Biochemist: The target is a TY-Chap N-terminal domain-containing protein from Nocardia, possibly just one domain of it.

Target sequence: MTDWDRFEAGLAEELAMLPAGALVTIDTKAPDTEPGFAQFAQFEGKVLAELGAYADLDRDVGLNAPGAPLVLATGWHPPDQSDRDNWWVELPWPITSAIYRELAAMVVIGLRDAFHVSGPARLVYRAWNSKAGNRPFDLPLLGIEKL

Starting minibinder: MKGKYTEEVAIIEVNKMLKGTGLSVENITEEQLEELMAKAEENGLLSDFMFPSIVLEYKRSLKQ

Predicted structure:
Amino acid sequence: MTDWDRFEAGLAEELAMLPAGALVTIDTKAPDTEPGFAQFAQFEGKVLAELGAYADLDRDVGLNAPGAPLVLATGWHPPDQSDRDNWWVELPWPITSAIYRELAAMVVIGLRDAFHVSGPARLVYRAWNSKAGNRPFDLPLLGIEKL
Amino acid sequence: MKGKYTEEVAIIEVNKMLKGTGLSVENITEEQLEELMAKAEENGLLSDFMFPSIVLEYKRSLKQ
């Protein structure tokens, strides 16, 4: 099992257990050289996921971003310039564990293959619950550094 | 990493969301921030939810 395979499985499990109000960011440690990120919100009745590569908030994103053809082919919706700055998916909630595994796979393809993050050890995460006073919480199955 | 979701960025982005309303991060109440978050949740707009949640914690920290 590769490090990416372990990260993918852990991500699927952690996303499936998020409480309503949970917000998660996964970023690279070196955004200037490996500018990949993923982020998630668990709402009542839906799960939002976003994927992007930024080194600067003013750079072109979406269809002009690095790896855009692969991200699009993976199933991400492109940024729409008015409402969303990143690649995105919206899923109903609850969903099956198979769909969480598919979402995690889509995230890994984006980070590893489209944005060239060299390994999950290059990633850090934050997790907090907006409905519990923005209290941070742990996602130990990700197996990466918590910020 | 100075990520997209720092206090500095969240303040800037919430002020942008409030443009034309007569409100700013400085004068917005916690209840009004919660209304922004509820609207963002309804519309499925992740960043528009996340930024106000960060500003809410920021404003609460100023009362400490």

Structural biologist: All the structures and binding outcomes here are computed predictions, and none is a measurement.

Biochemist: What does Met1Leu/Met50Pro do to the binder?

Structural biologist: It is predicted to bind far worse than the starting design, our reference. The binder's Met1 rests on target Pro31, and its Met50, in helix 3, lies against target Leu23, Thr25 and Trp128. The mutant cannot be placed reliably. Proline may disrupt the helix and leave that largely hydrophobic patch uncovered, though the substitutions aren't tested separately.

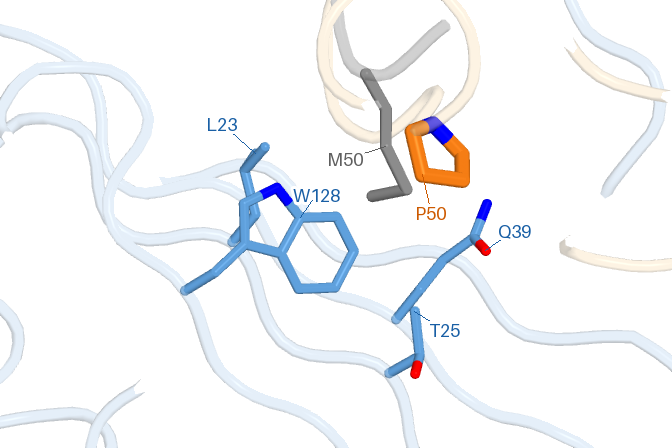
Met50Pro laid onto the earlier pose, with the old side chain gray, the new one orange, and target Leu23, Thr25 and Trp128 blue. Throughout, dashed lines are the polar contacts of just the one model drawn; only those that persist from model to model count as bonds in the text.

Biochemist: How about Gly3Ala/Glu57Arg?

Structural biologist: That is expected to hurt. The binder's Gly3, in the opening loop, only grazes target Tyr54, and its Glu57, in helix 3, only grazes target Asn134. Such faint contacts don't explain why the mutant lacks a dependable placement.

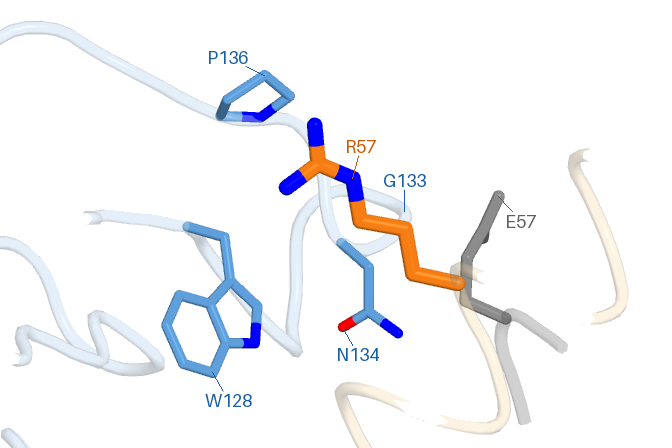
Glu57Arg near target Trp128, Gly133 and Asn134.

Biochemist: And Glu41Ile/Met50Gln?

Structural biologist: The modelled interface deteriorates sharply, leaving no trustworthy arrangement. In the reference, binder Glu41 in helix 2 touches target Phe43, hydrogen-bonds to the target's Glu44 backbone and forms a salt bridge with its Lys131. An isoleucine side chain can make neither polar interaction, while glutamine brings a polar amide to Met50's greasy site. Either could be costly.

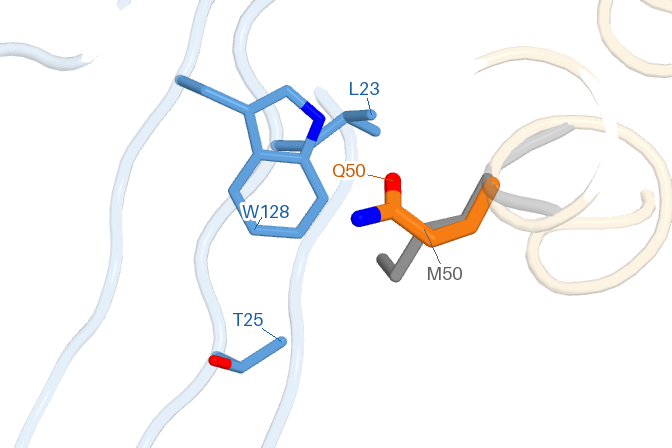
Met50Gln laid onto the earlier pose, beside target Leu23, Thr25 and Trp128.

Biochemist: What happens with Lys4Ser/Arg60Asn?

Structural biologist: It is predicted to weaken binding greatly. The binder's Lys4, in the opening loop, has a backbone hydrogen bond to target Tyr54 and a salt bridge to target Asp85, whereas its Arg60, in helix 3, just brushes target Gly133. Losing the salt bridge may matter, but the mutant's position is too uncertain to tell.

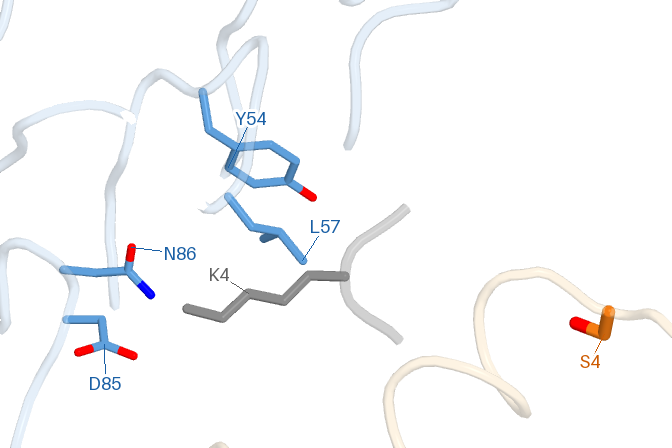
Lys4Ser laid onto the earlier pose, near target Tyr54, Asp85 and Asn86.

Biochemist: What about Ser53Asn, in helix 3?

Structural biologist: It is predicted to bind better and becomes the reference. The binder's serine has a backbone hydrogen bond to target Asn134, while asparagine bonds to both Asn134 and Trp128. Its longer side chain, able to donate and accept hydrogen bonds, probably suits the spacing there. Elsewhere, binder Lys4 gains a bond to target Asn86, and binder Glu41 and Glu42 gain backbone bonds to target Lys46.

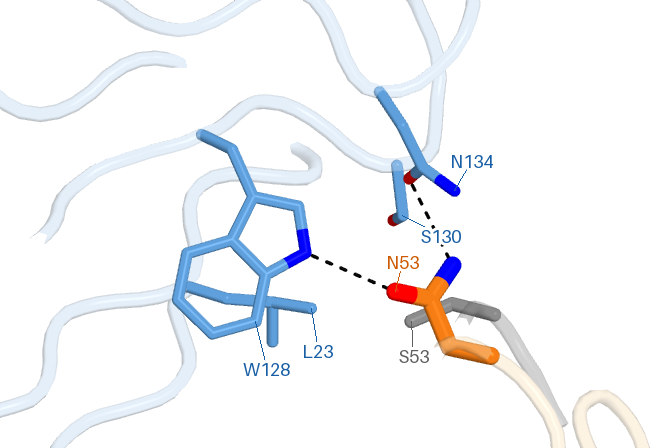
Ser53Asn with target Trp128, Ser130 and Asn134.

Biochemist: How does Lys2Arg/Ser47Tyr fare?

Structural biologist: The modelled interface deteriorates badly. The binder's Lys2, in the opening loop, skims target Pro31, and its Ser47, in helix 3, skims target Gln39, Glu50 and Asn86. Arginine instead meets target Asp85 and the like-charged Arg59, and tyrosine presses against target Leu48, Glu50 and Arg84. The binder moves, gaining some bonds but losing the one from its Tyr5 to target Gln39. Repulsion and crowding are both plausible causes.

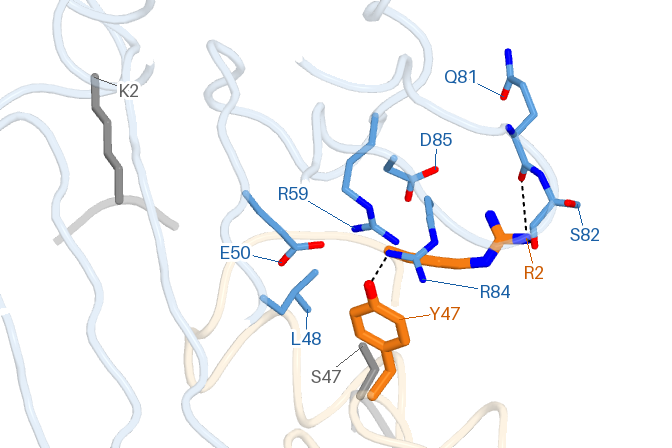
Lys2Arg/Ser47Tyr, with the old binder laid onto the new pose, near target Glu50, Arg59, Arg84 and Asp85.

Biochemist: And Met50Ile/Ile54Leu, both in helix 3?

Structural biologist: The pair is predicted to strengthen binding, so it joins Asn53 in the reference. Binder Ile50 keeps methionine's contacts with target Leu23 and Trp128 but gives up Thr25. Binder Leu54 reaches Trp128, which the previous isoleucine doesn't consistently do. Binder Leu46 also gains a backbone hydrogen bond to target Glu50, while binder Glu57 loses its bond to target Asn134. The hydrophobic fit around the tryptophan may be snugger, but neither substitution can be credited alone.

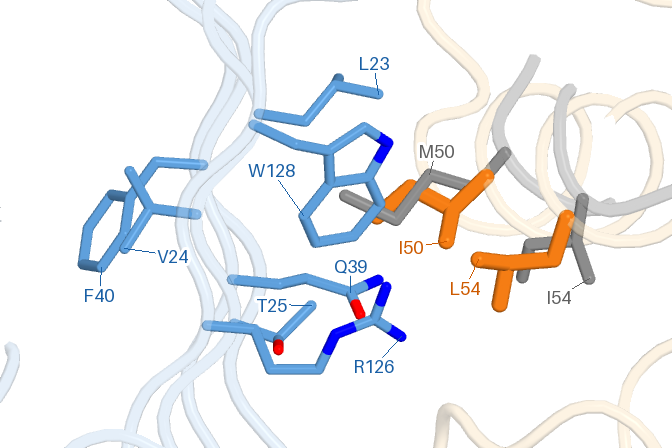
Met50Ile/Ile54Leu beside target Leu23, Thr25 and Trp128.

Biochemist: What comes of Gly44Gln/Phe49Met?

Structural biologist: It is expected to hurt considerably. The binder's Gly44, in the loop before helix 3, makes a backbone hydrogen bond to target Arg84; glutamine instead touches target Phe43 and bonds to target Lys46. Binder Phe49, in helix 3, lies against target Leu23, Phe43 and Ser130, and methionine keeps only the leucine and phenylalanine. The loop may need glycine's flexibility, or the patch may prefer a ring.

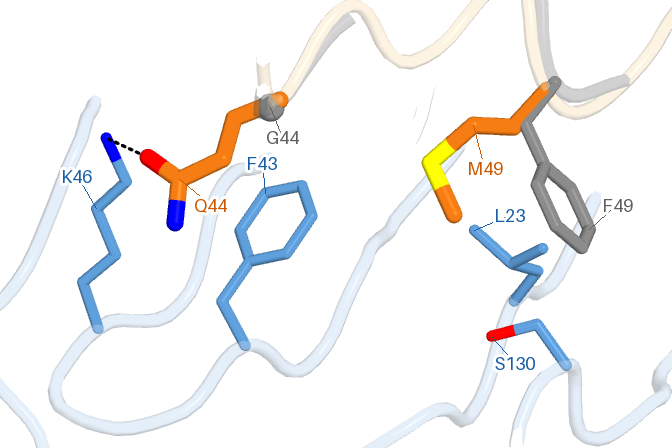
Gly44Gln/Phe49Met, with the old binder laid onto the new pose, near target Leu23, Phe43 and Lys46.

Biochemist: What about Tyr5Leu/Glu41Val?

Structural biologist: That mutant is predicted to bind much worse. The binder's Tyr5, in the opening loop, covers target Thr25 and Gln39, hydrogen-bonds to Gln39 and makes a backbone bond to target Arg126. Leucine still touches Thr25 and Gln39, but bonds only to Gln39, through backbone. Valine loses Glu41's contacts with target Phe43 and Lys46, and the binder changes position. Removing polar groups at both sites may loosen its anchoring.

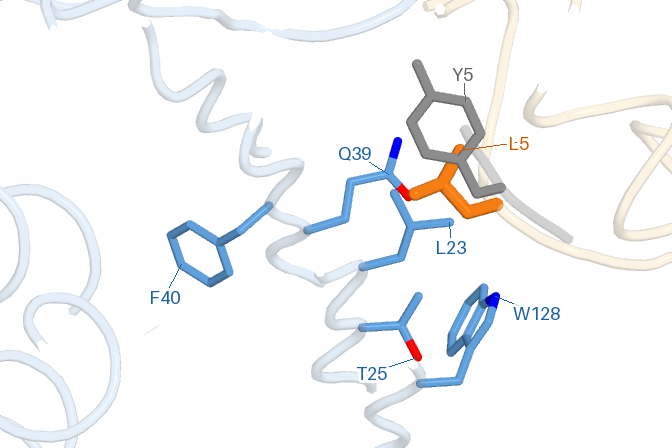
Tyr5Leu, with the old binder laid onto the new pose, near target Thr25 and Gln39.

Biochemist: And Lys2Leu/Ser47Asp?

Structural biologist: The predicted binding weakens drastically, and no convincing complex emerges. Binder Lys2 has no lasting contact in this reference, but Ser47 hydrogen-bonds to target Gln39. Aspartate would put a negative charge near target Glu50, a possible cause, although position 2 changes too.

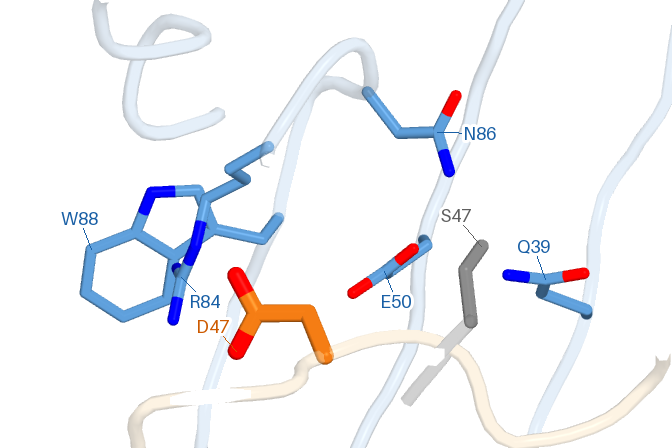
Ser47Asp laid onto the earlier pose, near target Gln39, Glu50 and Arg84.

Biochemist: How does Tyr5Thr/Phe49Trp do?

Structural biologist: It is expected to hurt severely, and the mutant's placement is unreliable. Threonine is probably too short to reproduce binder Tyr5's contacts with target Thr25 and Gln39. Tryptophan, though aromatic, may be too large for Phe49's place beside target Leu23 and Phe43.

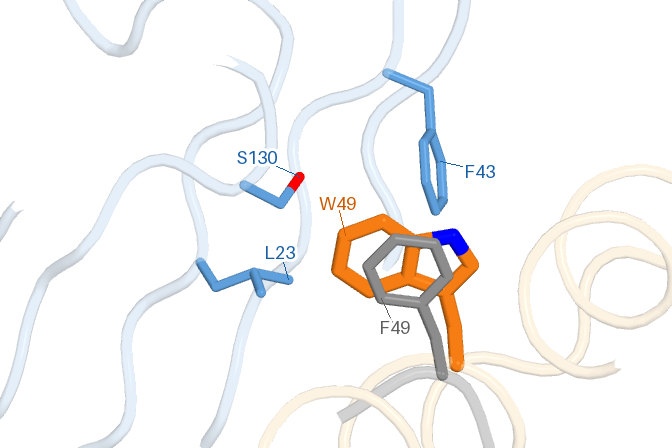
Phe49Trp near target Leu23, Phe43 and Ser130.

Biochemist: What about Lys2Asn/Phe49Ile?

Structural biologist: The modelled interface deteriorates greatly. Neither residue at binder position 2 holds a contact. Isoleucine at 49 still meets target Leu23 and Phe43 but not Ser130, and a new salt bridge from binder Glu41 to target Lys131 doesn't compensate. Suspicion falls on the missing ring, though this pair cannot prove it.

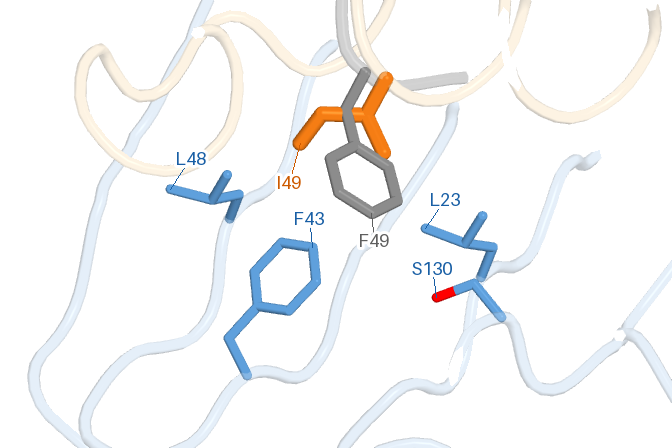
Phe49Ile with target Leu23, Phe43 and Ser130.

Biochemist: And Leu54Ala/Glu57Asp?

Structural biologist: It is predicted to bind about the same, and the reference stays. Alanine drops binder Leu54's contact with target Trp128, and binder Ile50 loses that contact too. Aspartate settles against target Asn134, which Glu57 only brushes. The effects may cancel, or this end of helix 3 may simply be tolerant.

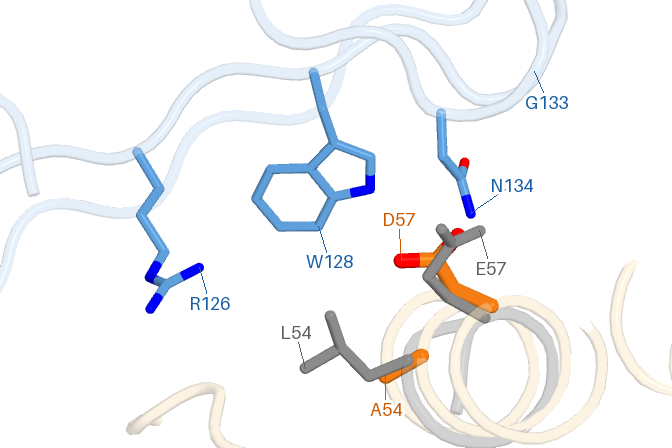
Leu54Ala/Glu57Asp near target Trp128, Gly133 and Asn134.

Biochemist: What does Lys4Arg/Asn53Tyr do?

Structural biologist: It is predicted to weaken binding substantially. Binder Arg4 rests against target Tyr54, as the lysine does. Binder Tyr53 touches target Trp128 and Asn134 but lacks asparagine's hydrogen bonds to them. The binder is displaced, and its Glu41 and Leu46 lose backbone bonds to the target. A bulky ring probably fits position 53 poorly, though the arginine may contribute.

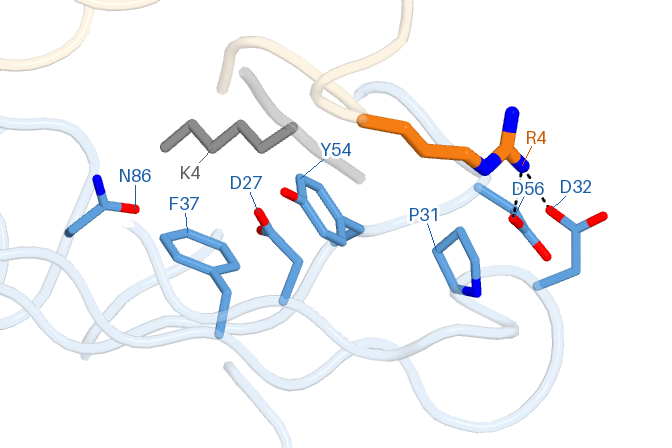
Lys4Arg near target Phe37, Tyr54 and Asn86.

Biochemist: How about Glu42Asp/Gly44Lys?

Structural biologist: This one is predicted to bind far worse. At the binder's position 42, in helix 2, aspartate loses glutamate's faint contact with target Lys46. Binder Lys44 makes a backbone hydrogen bond to that lysine in place of glycine's bond to target Arg84. The binder sits differently, and its Tyr5 no longer bonds to target Gln39. As with Gln44, a side chain here may reshape the loop, but neither is tested alone.

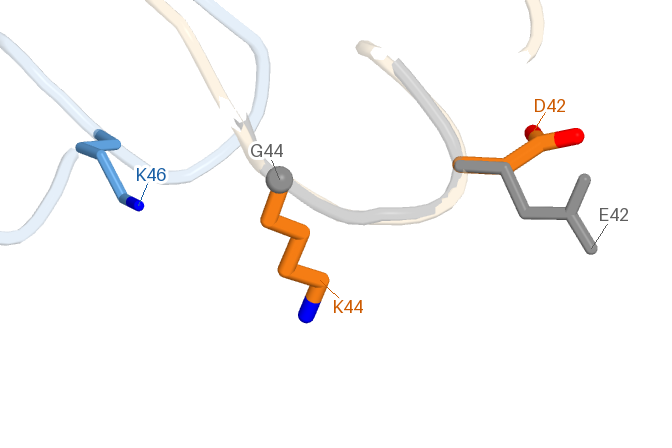
Glu42Asp/Gly44Lys, with the old binder laid onto the new pose, beside target Lys46.

Biochemist: And Lys39Glu/Pro52Ala?

Structural biologist: The modelled interface improves, and both substitutions enter the reference. Binder positions 39, in helix 2, and 52, in helix 3, make no persistent target contact before or after. Binder Glu57 regains its bond to target Asn134, while binder Leu46 loses its backbone bond to target Glu50 and binder Leu54 leaves target Trp128. These contacts don't explain the gain. Replacing proline might steady helix 3, but that is conjecture.

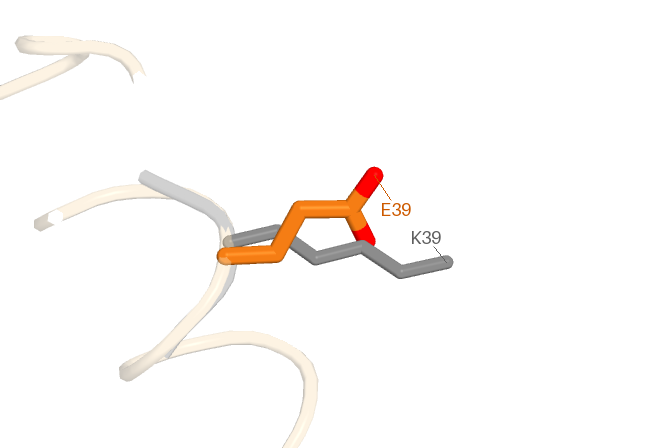
Lys39Glu, with no target residue close enough to be drawn.

Biochemist: What happens with Leu45Ala/Ile50His?

Structural biologist: It is expected to hurt a great deal. Alanine removes the contact between binder Leu45, in the loop before helix 3, and target Asp83. Histidine meets target Leu23, Ala41 and Phe43, abandoning Ile50's contact with Trp128. The binder moves, losing bonds from its Ser47 to target Gln39 and its Asn53 to target Trp128. As with glutamine, polarity at 50 may be unwelcome, though the lost leucine could matter too.

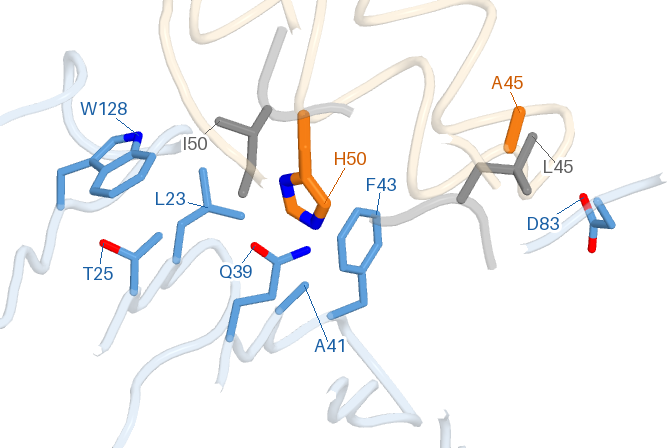
Leu45Ala/Ile50His near target Leu23, Phe43, Asp83 and Trp128.

Biochemist: What about Phe49Val?

Structural biologist: It is predicted to bind much worse, and here a single substitution is responsible. The binder's valine still touches target Leu23 and Phe43, though not Ser130. A small, branched side chain probably covers that hydrophobic surface less well than a flat ring. Together with the methionine, tryptophan and isoleucine mutants, this suggests that phenylalanine's size and shape both matter.

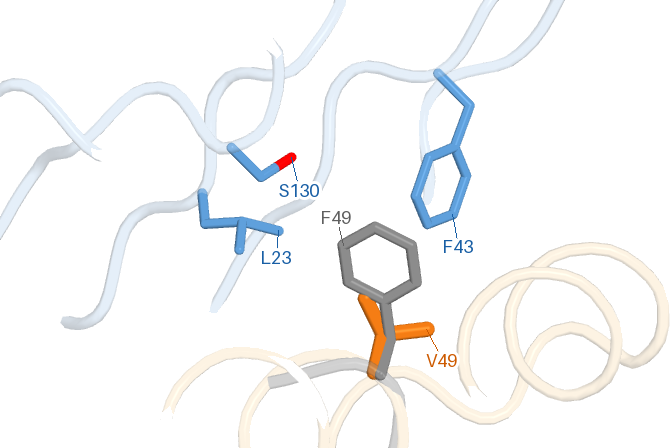
Phe49Val with target Leu23, Phe43 and Ser130.

Biochemist: And Glu7Pro/Glu57His?

Structural biologist: It is predicted to strengthen binding and becomes the reference. Binder position 7, in helix 1, has no regular target contact either way. His57 lies against target Asn134, replacing glutamate's hydrogen bond, and binder Leu54 returns to target Trp128. Binder Phe49 loses target Ser130, so that contact seems dispensable, and binder Lys4 loses target Phe37. Histidine may fit the target's loop better, or proline may stiffen the start of helix 1.

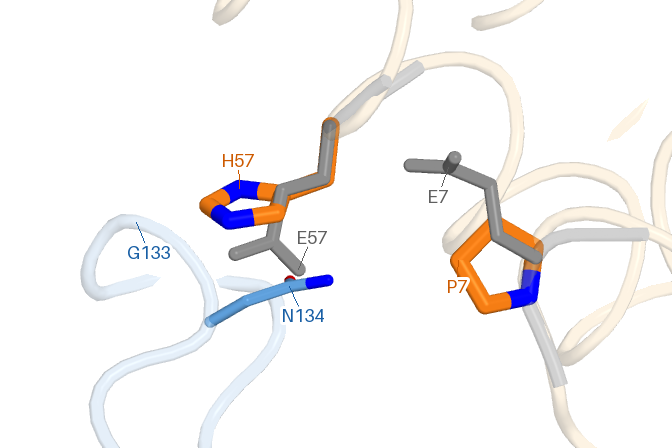
Glu7Pro/Glu57His, with target Gly133 and Asn134.

Biochemist: Which design is best overall?

Structural biologist: That last mutant, which carries Glu7Pro/Lys39Glu/Met50Ile/Pro52Ala/Ser53Asn/Ile54Leu/Glu57His. It is predicted to bind far better than the starting design, with a confidently modelled interface.

Final sequence: MKGKYTPEVAIIEVNKMLKGTGLSVENITEEQLEELMAEAEENGLLSDFIFANLVLHYKRSLKQ

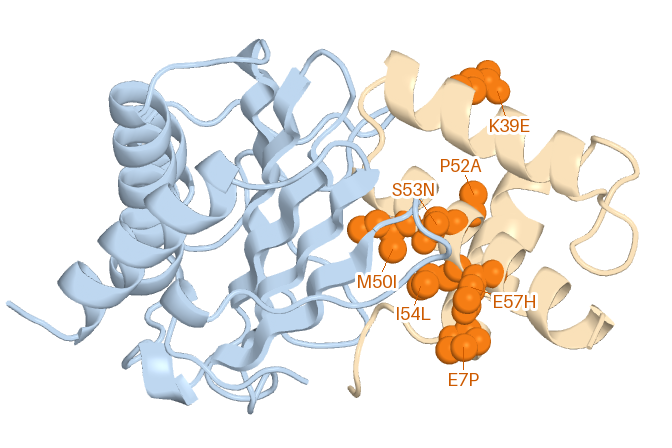
The whole final complex, with the target pale blue, the binder pale orange and the side chains that differ from the start as orange spheres.

Biochemist: So what does this target want from a binder?

Structural biologist: The predictions favor hydrophobic side chains from helix 3 laid across the target's strands. Binder Leu46, never varied, covers target Gln39, Phe40, Ala41, Leu48 and Glu50. Position 49 favors phenylalanine against target Leu23 and Phe43, and position 50 a nonpolar chain such as isoleucine against target Leu23 and Trp128.

Around that core, they favor asparagine at binder position 53, bonding to target Trp128 and Asn134, and a small serine at 47 and tyrosine at 5, both bonding to target Gln39. At the edges, binder Lys4, Glu41 and Leu45 meet target Tyr54, Phe43 and Asp83, respectively. Binder Leu54 and His57 reach target Trp128 and Asn134, though those positions look more forgiving.

The predictions argue most directly against shrinking binder Phe49. They also discourage proline or polar residues at 50, bulk at 47 or 53, negative charge at 47, nonpolar replacements for Glu41, and replacing Tyr5 or Gly44, although those warnings all rest on paired substitutions.